The target is a response regulatory domain-containing protein from Pseudomonadota, and the design is a 63-residue minibinder.

Target sequence: MMSPKKKILVIDDDEAVFGFLHIKIGYLYELVTTTEPELALDLAVSEAPDLVLCDIDMPGKSGGDLAVEFLECEALRHIPFAYLTSFVSPQEVRDLRGNVGGRRGLAKTTQAPEMIQIIEQLLH

Starting binder: MMTEEERRRERRFKFLIEMLPELIEIQEEVEENMEDEEEREEFLEEIAEIMEKVIERLRRLRQ

Co-folded model of the target and the binder:
Amino acid sequence: MMSPKKKILVIDDDEAVFGFLHIKIGYLYELVTTTEPELALDLAVSEAPDLVLCDIDMPGKSGGDLAVEFLECEALRHIPFAYLTSFVSPQEVRDLRGNVGGRRGLAKTTQAPEMIQIIEQLLH
Amino acid sequence: MMTEEERRRERRFKFLIEMLPELIEIQEEVEENMEDEEEREEFLEEIAEIMEKVIERLRRLRQ
């Protein structure tokens, strides 16, 4: 009996990110996506993801705002929350030892093997 | 002097440009190594659709 795939909620106002992630990691993980940060908490409650990857750089409600909202919600604060960002390169994330803006971060341009490694770390 | 929206636009343009070489590498790997013809054709179509969307967005951001 195979275990179900881990579920990742991806929040980014640019839909191109979702297709790119699907090609790189969709064979390993179930991706639930939204371009609307205002829907993120409701989706997280209904979908019960194992990890949240959230863009920092969104108009209106930022990734930082969402990080606070997830932490303040008792039903959601147990879910690992990391930034998926274009602010930094993969090398800059490594130079920061994975800490972007006080939280774990992942560059959008990270190559698939390293991206999977980081996601597996976040899921533990 | 660049506004915050112009900086965001530049970051998105750079990200989209960086996606294309990786998509091309994946496309080549699938063409060379995926043995099941039906599965290969489906995945190549999916990659092509994503590449078209990326190119369309690059064109819009140039304006």
């Amino acid at each position: 009996m195979m275990s179900p795939k881990k579920k990742i909620l991806v929040i980014d106002d640019d839909e191109a990110v979702f297709g790119f992630l699907h090609i790189k990691i969709g064979y390993l993980y179930e991706l639930v996506t939204t371009t609307e940060p205002e829907l993120a908490l409701d989706l997280a409650v209904s979908e019960a993801p194992d990890l949240v990857l959230c863009d920092i750089d969104m108009p209106g409600k930022s990734g930082g705002d969402l990080a606070v909202e997830f932490l303040e919600c008792e039903a959601l604060r147990h879910i690992p929350f990391a930034y998926l960002t274009s602010f930094v390169s993969p090398q800059e994330v490594r130079d920061l030892r994975g800490n972007v803006g006080g939280r774990r971060g992942l560059a959008k341009t990270t190559q698939a093997p390293e991206m999977i490694q980081i996601i597996e770390q976040l899921l533990h | 002097m660049m506004t915050e929206e112009e900086r965001r636009r530049e970051r998105r343009f750079k990200f989209l440009i960086e996606m294309l070489p990786e998509l091309i590498e994946i496309q080549e790997e699938v063409e060379e190594n995926m043995e099941d013809e039906e599965e290969r054709e489906e995945f190549l179509e999916e990659i092509a659709e994503i590449m078209e969307k990326v190119i369309e967005r690059l064109r819009r951001l140039r304006q």

The site has a largely nonpolar helical stretch running from the target's Ala16 to Ile23, followed by Lys24. Nearby loops supply the acidic Asp13, Asp14 and Asp57, along with Pro59, Phe87 and the segment from Lys108 to Gln111. The binder faces this surface with two helices.

The structures and binding effects described here, however believable, are all computed rather than measured. Each round makes one or more substitutions in the reference, meaning the best design so far, and is judged against it.

## Round 1: Ile50Gln

Ile50Gln, in the binder's second helix, is predicted to improve binding. Isoleucine lies against the target's Gly19 and Ile23, and glutamine touches the same residues. The side chain becomes longer and more polar without finding a new partner, so the contacts don't explain the gain. This variant becomes the reference.

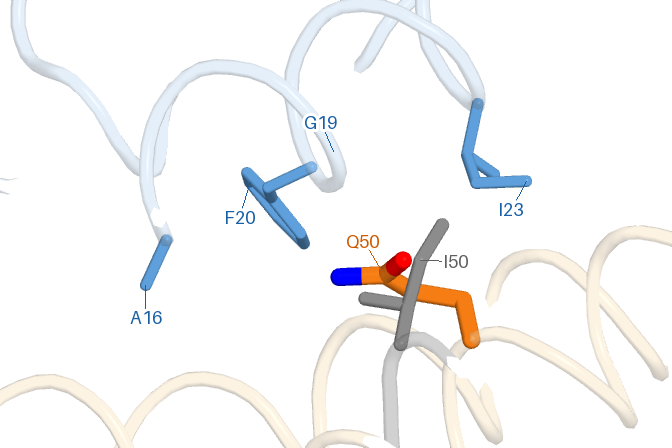
Ile50Gln beside the target's Ala16, Gly19, Phe20 and Ile23, with the old side chain gray, the new one orange and target residues blue. The close-ups each come from a single predicted structure, whose polar contacts are dashed; a bond that most other predictions lack is treated as absent in the text.

## Round 2: Arg8Lys + Glu46Lys

Arg8Lys + Glu46Lys ranks far lower and is discarded. In the reference, Arg8 of the first helix forms a salt bridge with the target's Asp13 and rests on Pro59, while Glu46 of the second only grazes His22 and Ile23. The variant cannot be placed reliably on the target. Losing arginine's broad charged tip or reversing the charge at 46 could each be responsible.

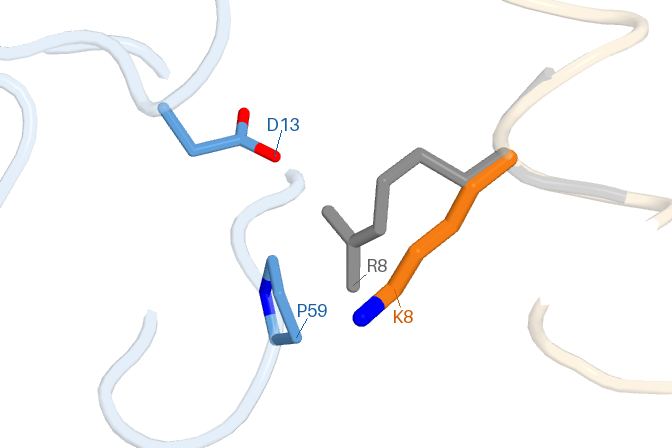
Arg8Lys near the target's Asp13 and Pro59, with the variant laid onto the earlier design's pose.

## Round 3: Arg12Lys

With Arg12Lys in the first helix, the ranking is essentially unchanged. Arginine leans on the target's Asp14, whereas lysine forms a salt bridge with Asp13. The binder's Glu22 also gains a hydrogen bond to the backbone of the target's Ala112. Either positive side chain seems to suit this acidic loop, and Arg12 stays.

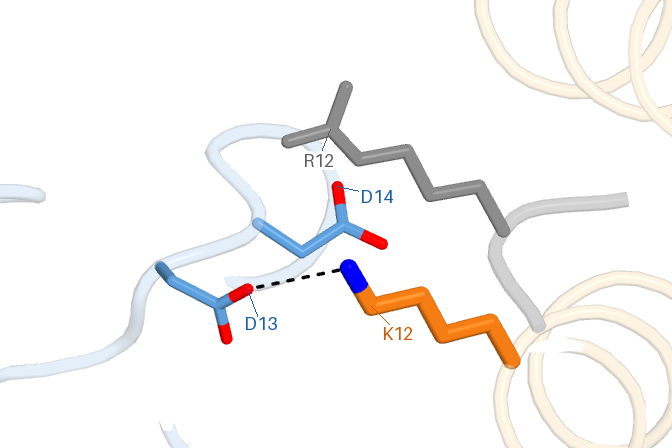
Arg12Lys beside the target's Asp13 and Asp14.

## Round 4: Glu22Arg

Glu22Arg is predicted to impair binding. Glutamate sits in the first helix against the target's Phe20, and with arginine the model finds no convincing arrangement of the complex. A long, positive side chain may be unwelcome so near the target's Lys24, though that is only an inference. The reference is unchanged.

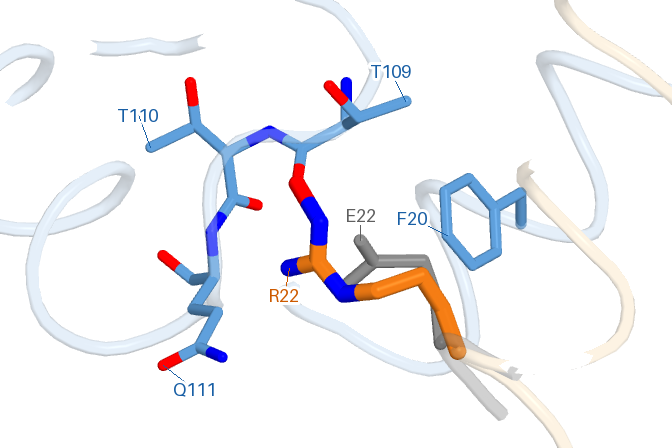
Glu22Arg near the target's Phe20, Thr109, Thr110 and Gln111.

## Round 5: Phe43Tyr

Phe43Tyr, in the second helix, ranks about level with the reference. Both rings lie on the target's Ile23, and tyrosine adds a hydrogen bond to that residue's backbone. Elsewhere, the binder's Val54 picks up the target's Phe20 while Glu22 lets go of it. An extra hydrogen bond need not yield a net gain, since polar groups must shed water to make it. Phe43 is retained.

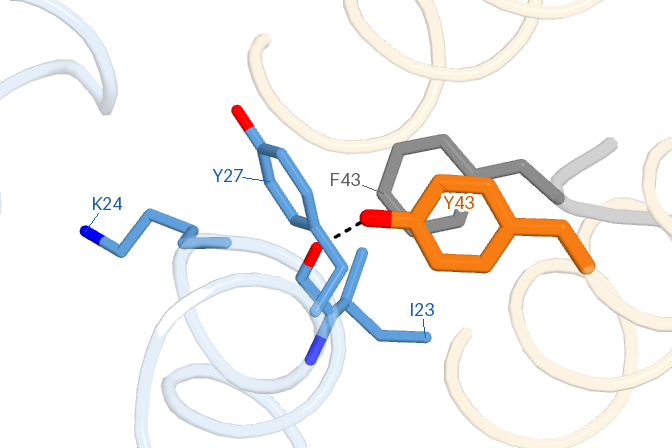
Phe43Tyr with the target's Ile23, Lys24 and Tyr27.

## Round 6: Arg57Met

Arg57Met leaves predicted binding much as it was. Near the end of the second helix, arginine pairs with the target's Glu15 and touches Ala16, and methionine keeps only the Ala16 contact. Meanwhile, binder Met19 reaches Ala16, Glu22 bonds to the Ala112 backbone, and Arg8 leaves Pro59. The salt bridge appears dispensable, but the substitution offers no advantage and is not kept.

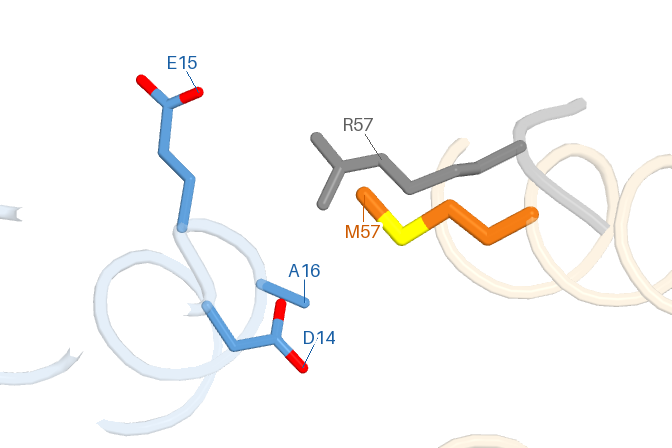
Arg57Met beside the target's Asp14, Glu15 and Ala16.

## Round 7: Arg11Phe

The Arg11Phe variant ranks lower and is set aside. Arg11, in the first helix, only brushes the target's Asp57 in this reference, although it forms a salt bridge there in the starting design. With phenylalanine, the binding geometry becomes uncertain. A positive charge probably suits the aspartate better than a nonpolar ring does, even when direct contact is light.

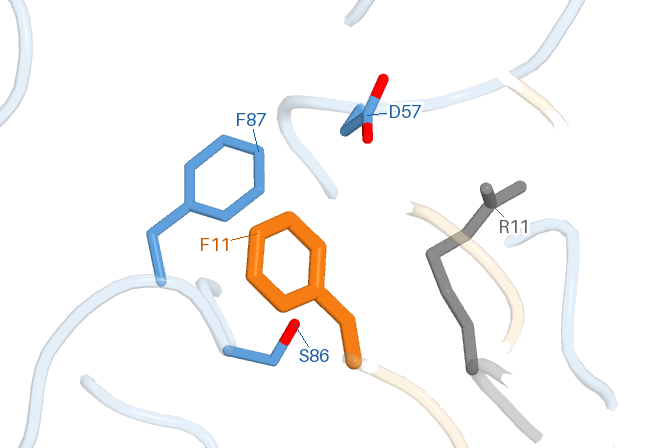
Arg11Phe near the target's Asp57, Ser86 and Phe87.

## Round 8: Ile47Asp

Ile47Asp is predicted to diminish binding. Isoleucine in the second helix makes a nonpolar contact with the target's Ile23, and the aspartate variant has no dependable docked structure. Putting a carboxylate against a hydrocarbon side chain is likely costly, and aspartate is also a poor helix former. Ile47 stays.

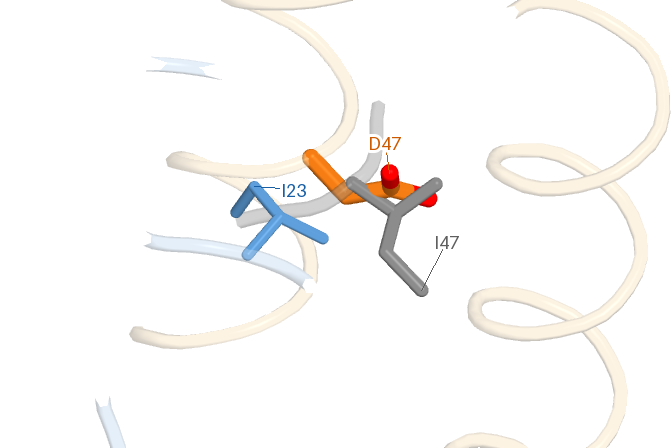
Ile47Asp beside the target's Ile23.

## Round 9: Ile26Tyr

Ile26Tyr ranks below the reference. Ile26 meets the target's Ile23 from the first helix, and replacing it leaves the model unsure how the binder sits. Tyrosine may be too bulky for a spot where the binder's Phe43 and Ile47 also gather around Ile23. The substitution is dropped.

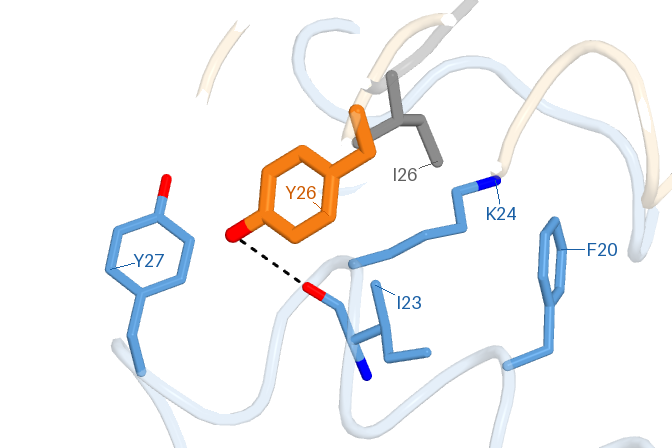
Ile26Tyr among the target's Phe20, Ile23, Lys24 and Tyr27.

## Round 10: Glu22Gln

Glu22Gln is predicted to boost binding. Where glutamate rests on the target's Phe20, glutamine hydrogen-bonds to the backbone of Thr109 and lies against Gln111. The binder's Arg57 also loses touch with Ala16. Glutamine has the same reach as glutamate, but its neutral amide can donate a hydrogen bond as well as accept one, which plausibly suits this loop. Gln22 is carried forward.

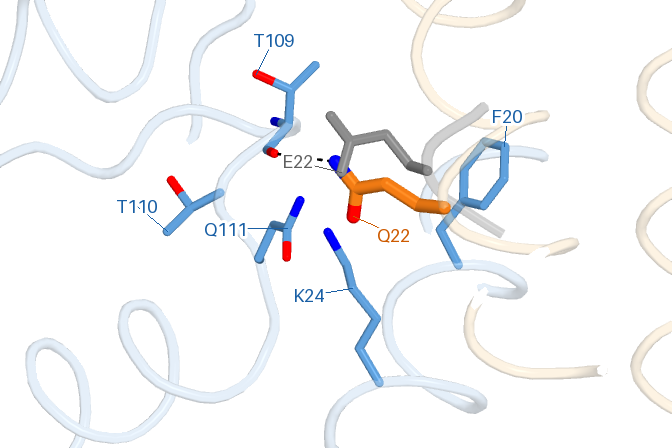
Glu22Gln with the target's Phe20, Lys24, Thr109, Thr110 and Gln111.

## Round 11: Arg12Lys

Arg12Lys, now tried alongside Gln22, makes no appreciable difference to the ranking. This time arginine and lysine both form a salt bridge with the target's Asp13. As in round 3, they look interchangeable here, and the reference keeps arginine.

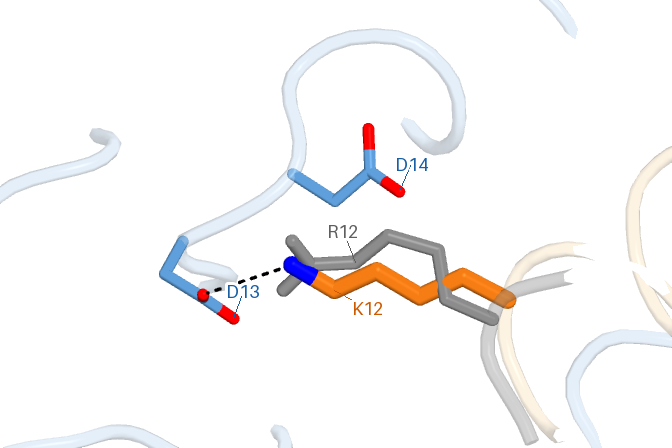
Arg12Lys next to the target's Asp13 and Asp14.

## Round 12: Phe15Leu

Phe15Leu, in the first helix, is predicted to improve binding greatly. Phenylalanine touches the target's Val17, Phe20, Lys108 and Thr109, while leucine keeps only Lys108. The binder's Arg57 regains its salt bridge with Glu15, and Glu46 loses a hydrogen bond to His22.

A smaller contact area does not by itself explain such a gain. Perhaps the rigid ring crowds this spot and leucine lets the helices settle more comfortably. Leu15 joins the reference.

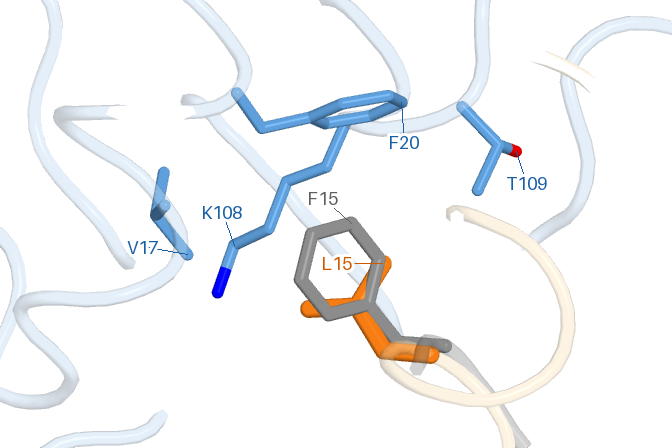
Phe15Leu among the target's Val17, Phe20, Lys108 and Thr109.

## Round 13: Arg12Tyr + Gln22Asp

Arg12Tyr + Gln22Asp ranks much lower and is not adopted. In the reference, Arg12 forms salt bridges with the target's Asp13 and Asp14. Gln22 now touches Phe20 and Gln111 and hydrogen-bonds to Lys24 and the Thr109 backbone. No trustworthy complex emerges for the variant. Tyrosine removes a complementary charge, and aspartate is shorter than glutamine and lacks its amide, but the blame cannot be divided between them.

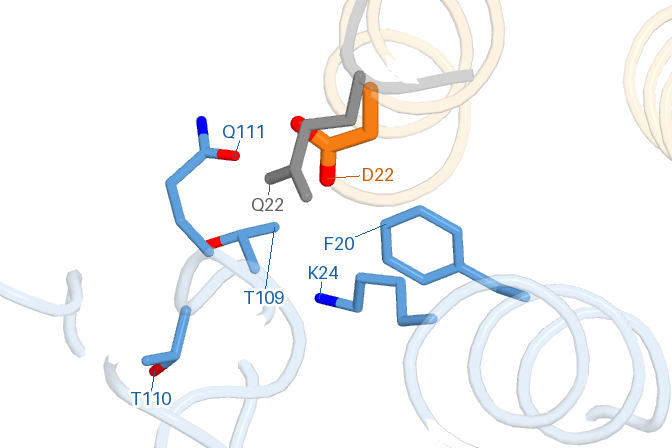
Gln22Asp near the target's Phe20, Lys24, Thr109 and Gln111, with the variant laid onto the earlier design's pose.

## Round 14: Gln22Met

Gln22Met is predicted to impair binding severely. Methionine fills similar space, touching the target's Phe20, Thr109 and Gln111, but the hydrogen bonds to Lys24 and the Thr109 backbone disappear. The binder's Glu46 recovers its bond to His22 without making up for the loss. This suggests that position 22 needs polar bonding as well as size, and Gln22 remains.

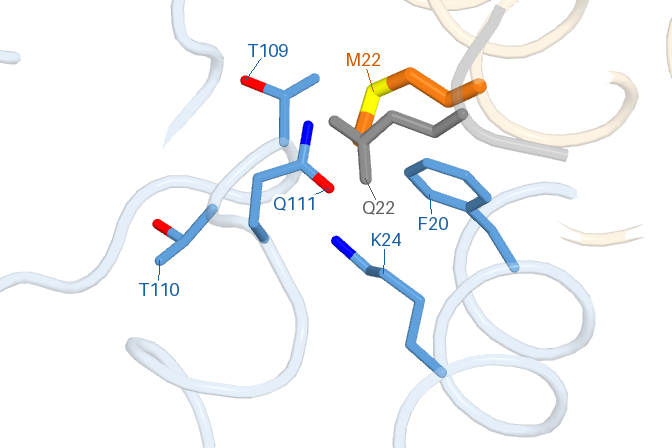
Gln22Met with the target's Phe20, Lys24, Thr109 and Gln111.

## Round 15: Arg57His

Arg57His ranks roughly the same as the reference. Arginine forms salt bridges with the target's Asp14 and Glu15, whereas histidine makes only glancing contact with them and with Ala16. Together with round 6, this implies that these charge pairs contribute little, perhaps because water competes for them at the edge of the site. Arg57 is left in place.

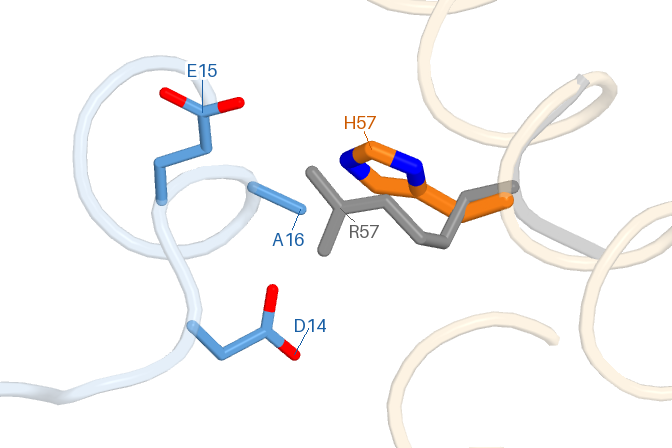
Arg57His near the target's Asp14, Glu15 and Ala16.

## Round 16: Gln22Ser

For Gln22Ser, the prediction is sharply diminished binding. Serine still touches the target's Phe20, but loses Gln111 and the hydrogen bonds to Lys24 and Thr109. It is polar, yet apparently too short to reach glutamine's partners. The reference keeps Gln22.

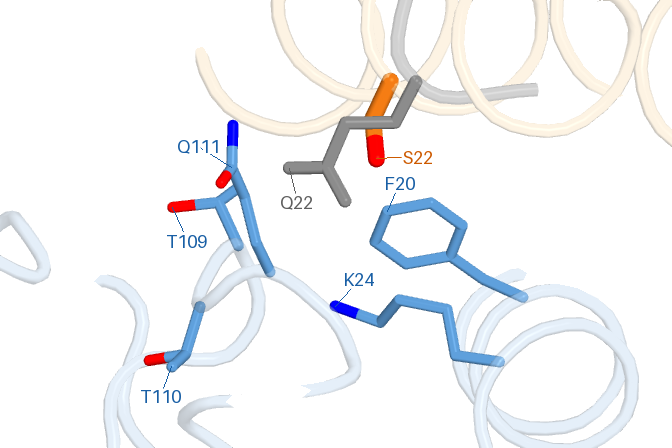
Gln22Ser with the target's Phe20, Lys24, Thr109 and Gln111.

## Round 17: Ile24Glu + Gln50Phe

Ile24Glu + Gln50Phe ranks higher, and both substitutions are carried forward. Binder position 24, in the first helix, has no consistent target contact before or after. Gln50 touches the target's Gly19 and Ile23 and, in this reference, hydrogen-bonds to the Ala16 backbone. Phenylalanine gives up that bond and spreads across Ala16, Gly19, Phe20 and Ile23. The binder's Glu46 also gains a hydrogen bond to His22, while Arg57 loses its salt bridge with Glu15.

Glycine leaves room for a ring to lie close against a helix, so Phe50 is a plausible source of the gain. Neither substitution is tested alone, however, and Glu24 could act through the binder's own fold or charge.

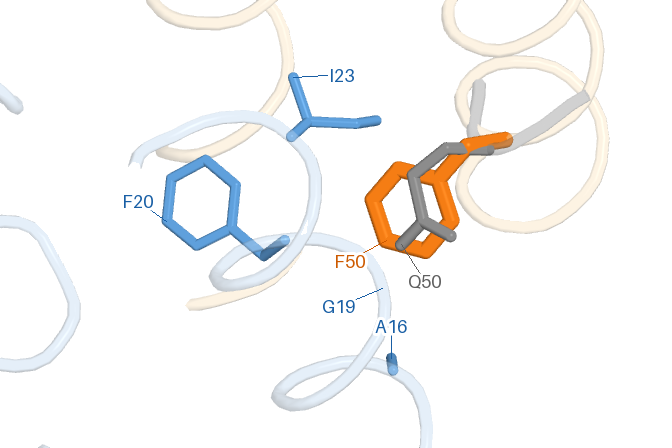
Gln50Phe against the target's Ala16, Gly19, Phe20 and Ile23.

## Round 18: Gln27Arg + Lys53Glu

Gln27Arg + Lys53Glu has no clear effect on predicted binding. Neither binder position engages the target consistently, with the old side chains or the new. Elsewhere, Arg57 gains contact with the target's Glu15 and Ala16, Arg12 loses its salt bridge with Asp14, and Phe50 slips off Ile23. These shifts bring no net benefit, so the pair is not kept.

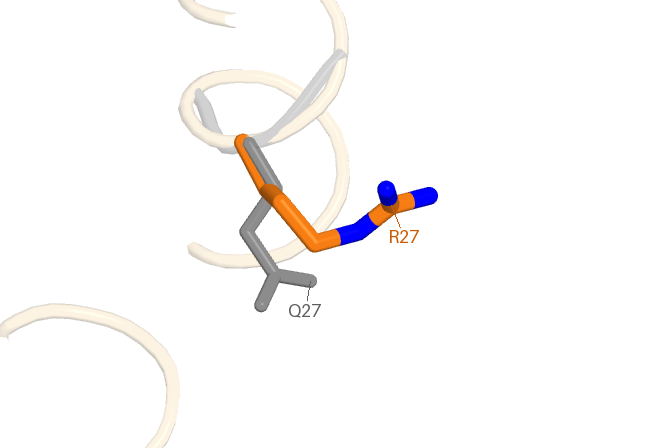
Gln27Arg, with no target residue close enough to be drawn.

## Round 19: Met19Val

Met19Val is predicted to diminish binding substantially. From the first helix, methionine reaches the target's Ala16 and Phe20, while valine touches only Phe20. The shorter, branched side chain probably leaves a gap in the nonpolar center of the interface, and it is also less suited to a helix. Met19 stays.

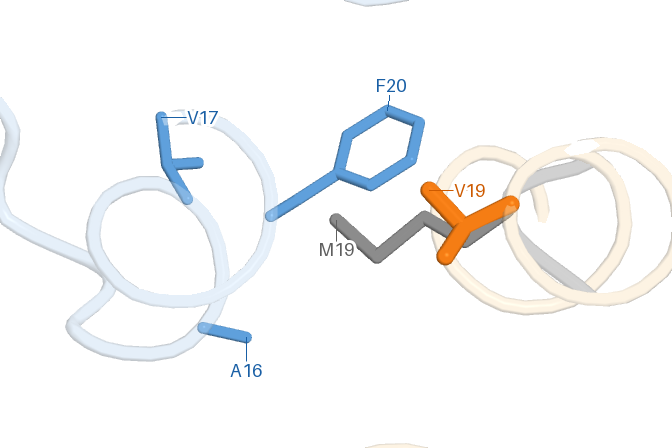
Met19Val beside the target's Ala16, Val17 and Phe20.

## The resulting design

The best design overall is the one from round 17. It differs from the start by Phe15Leu + Glu22Gln + Ile24Glu + Ile50Phe, ranks far higher, and has a confidently predicted interface.

Final binder: MMTEEERRRERRFKLLIEMLPQLEEIQEEVEENMEDEEEREEFLEEIAEFMEKVIERLRRLRQ

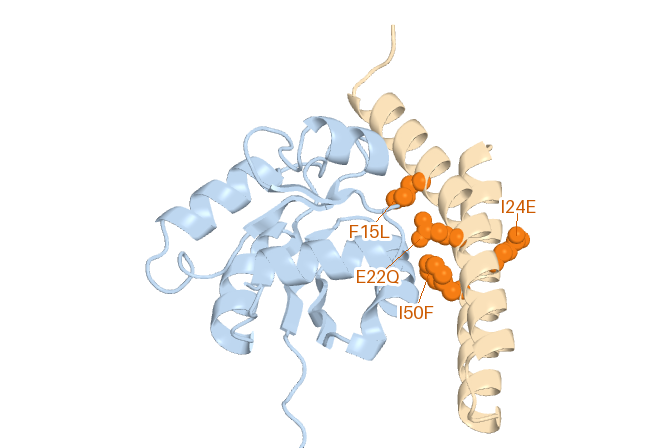
The whole final complex, with the target pale blue, the binder pale orange and the side chains that differ from the start as orange spheres.

The predictions favor nonpolar coverage of the target's Ala16, Gly19, Phe20 and Ile23, supplied by the binder's Met19, Leu23, Ile26, Phe43, Ile47 and Phe50. Fit seems to matter more than bulk. Position 19 prefers methionine's reach, while position 15, beside the target's Lys108, does much better with leucine than phenylalanine. Position 43 accepts either aromatic residue tried, and the support for Phe50 is shared with Glu24.

At binder position 22, the predictions favor glutamine, a neutral amide long enough to bond with the target's Lys24 and Thr109 backbone. They also favor keeping positive side chains at 8, 11 and 12, facing the target's Asp13, Asp14 and Asp57, although the evidence for 8 and 12 rests partly on paired substitutions. Lysine serves as well as arginine at 12, and binder position 57 manages without its salt bridges.

The choices predicted to be worth avoiding are a nonpolar ring at 11, valine at 19, a charged, nonpolar or short side chain at 22, a bulky tyrosine at 26, and aspartate at 47 against the target's Ile23.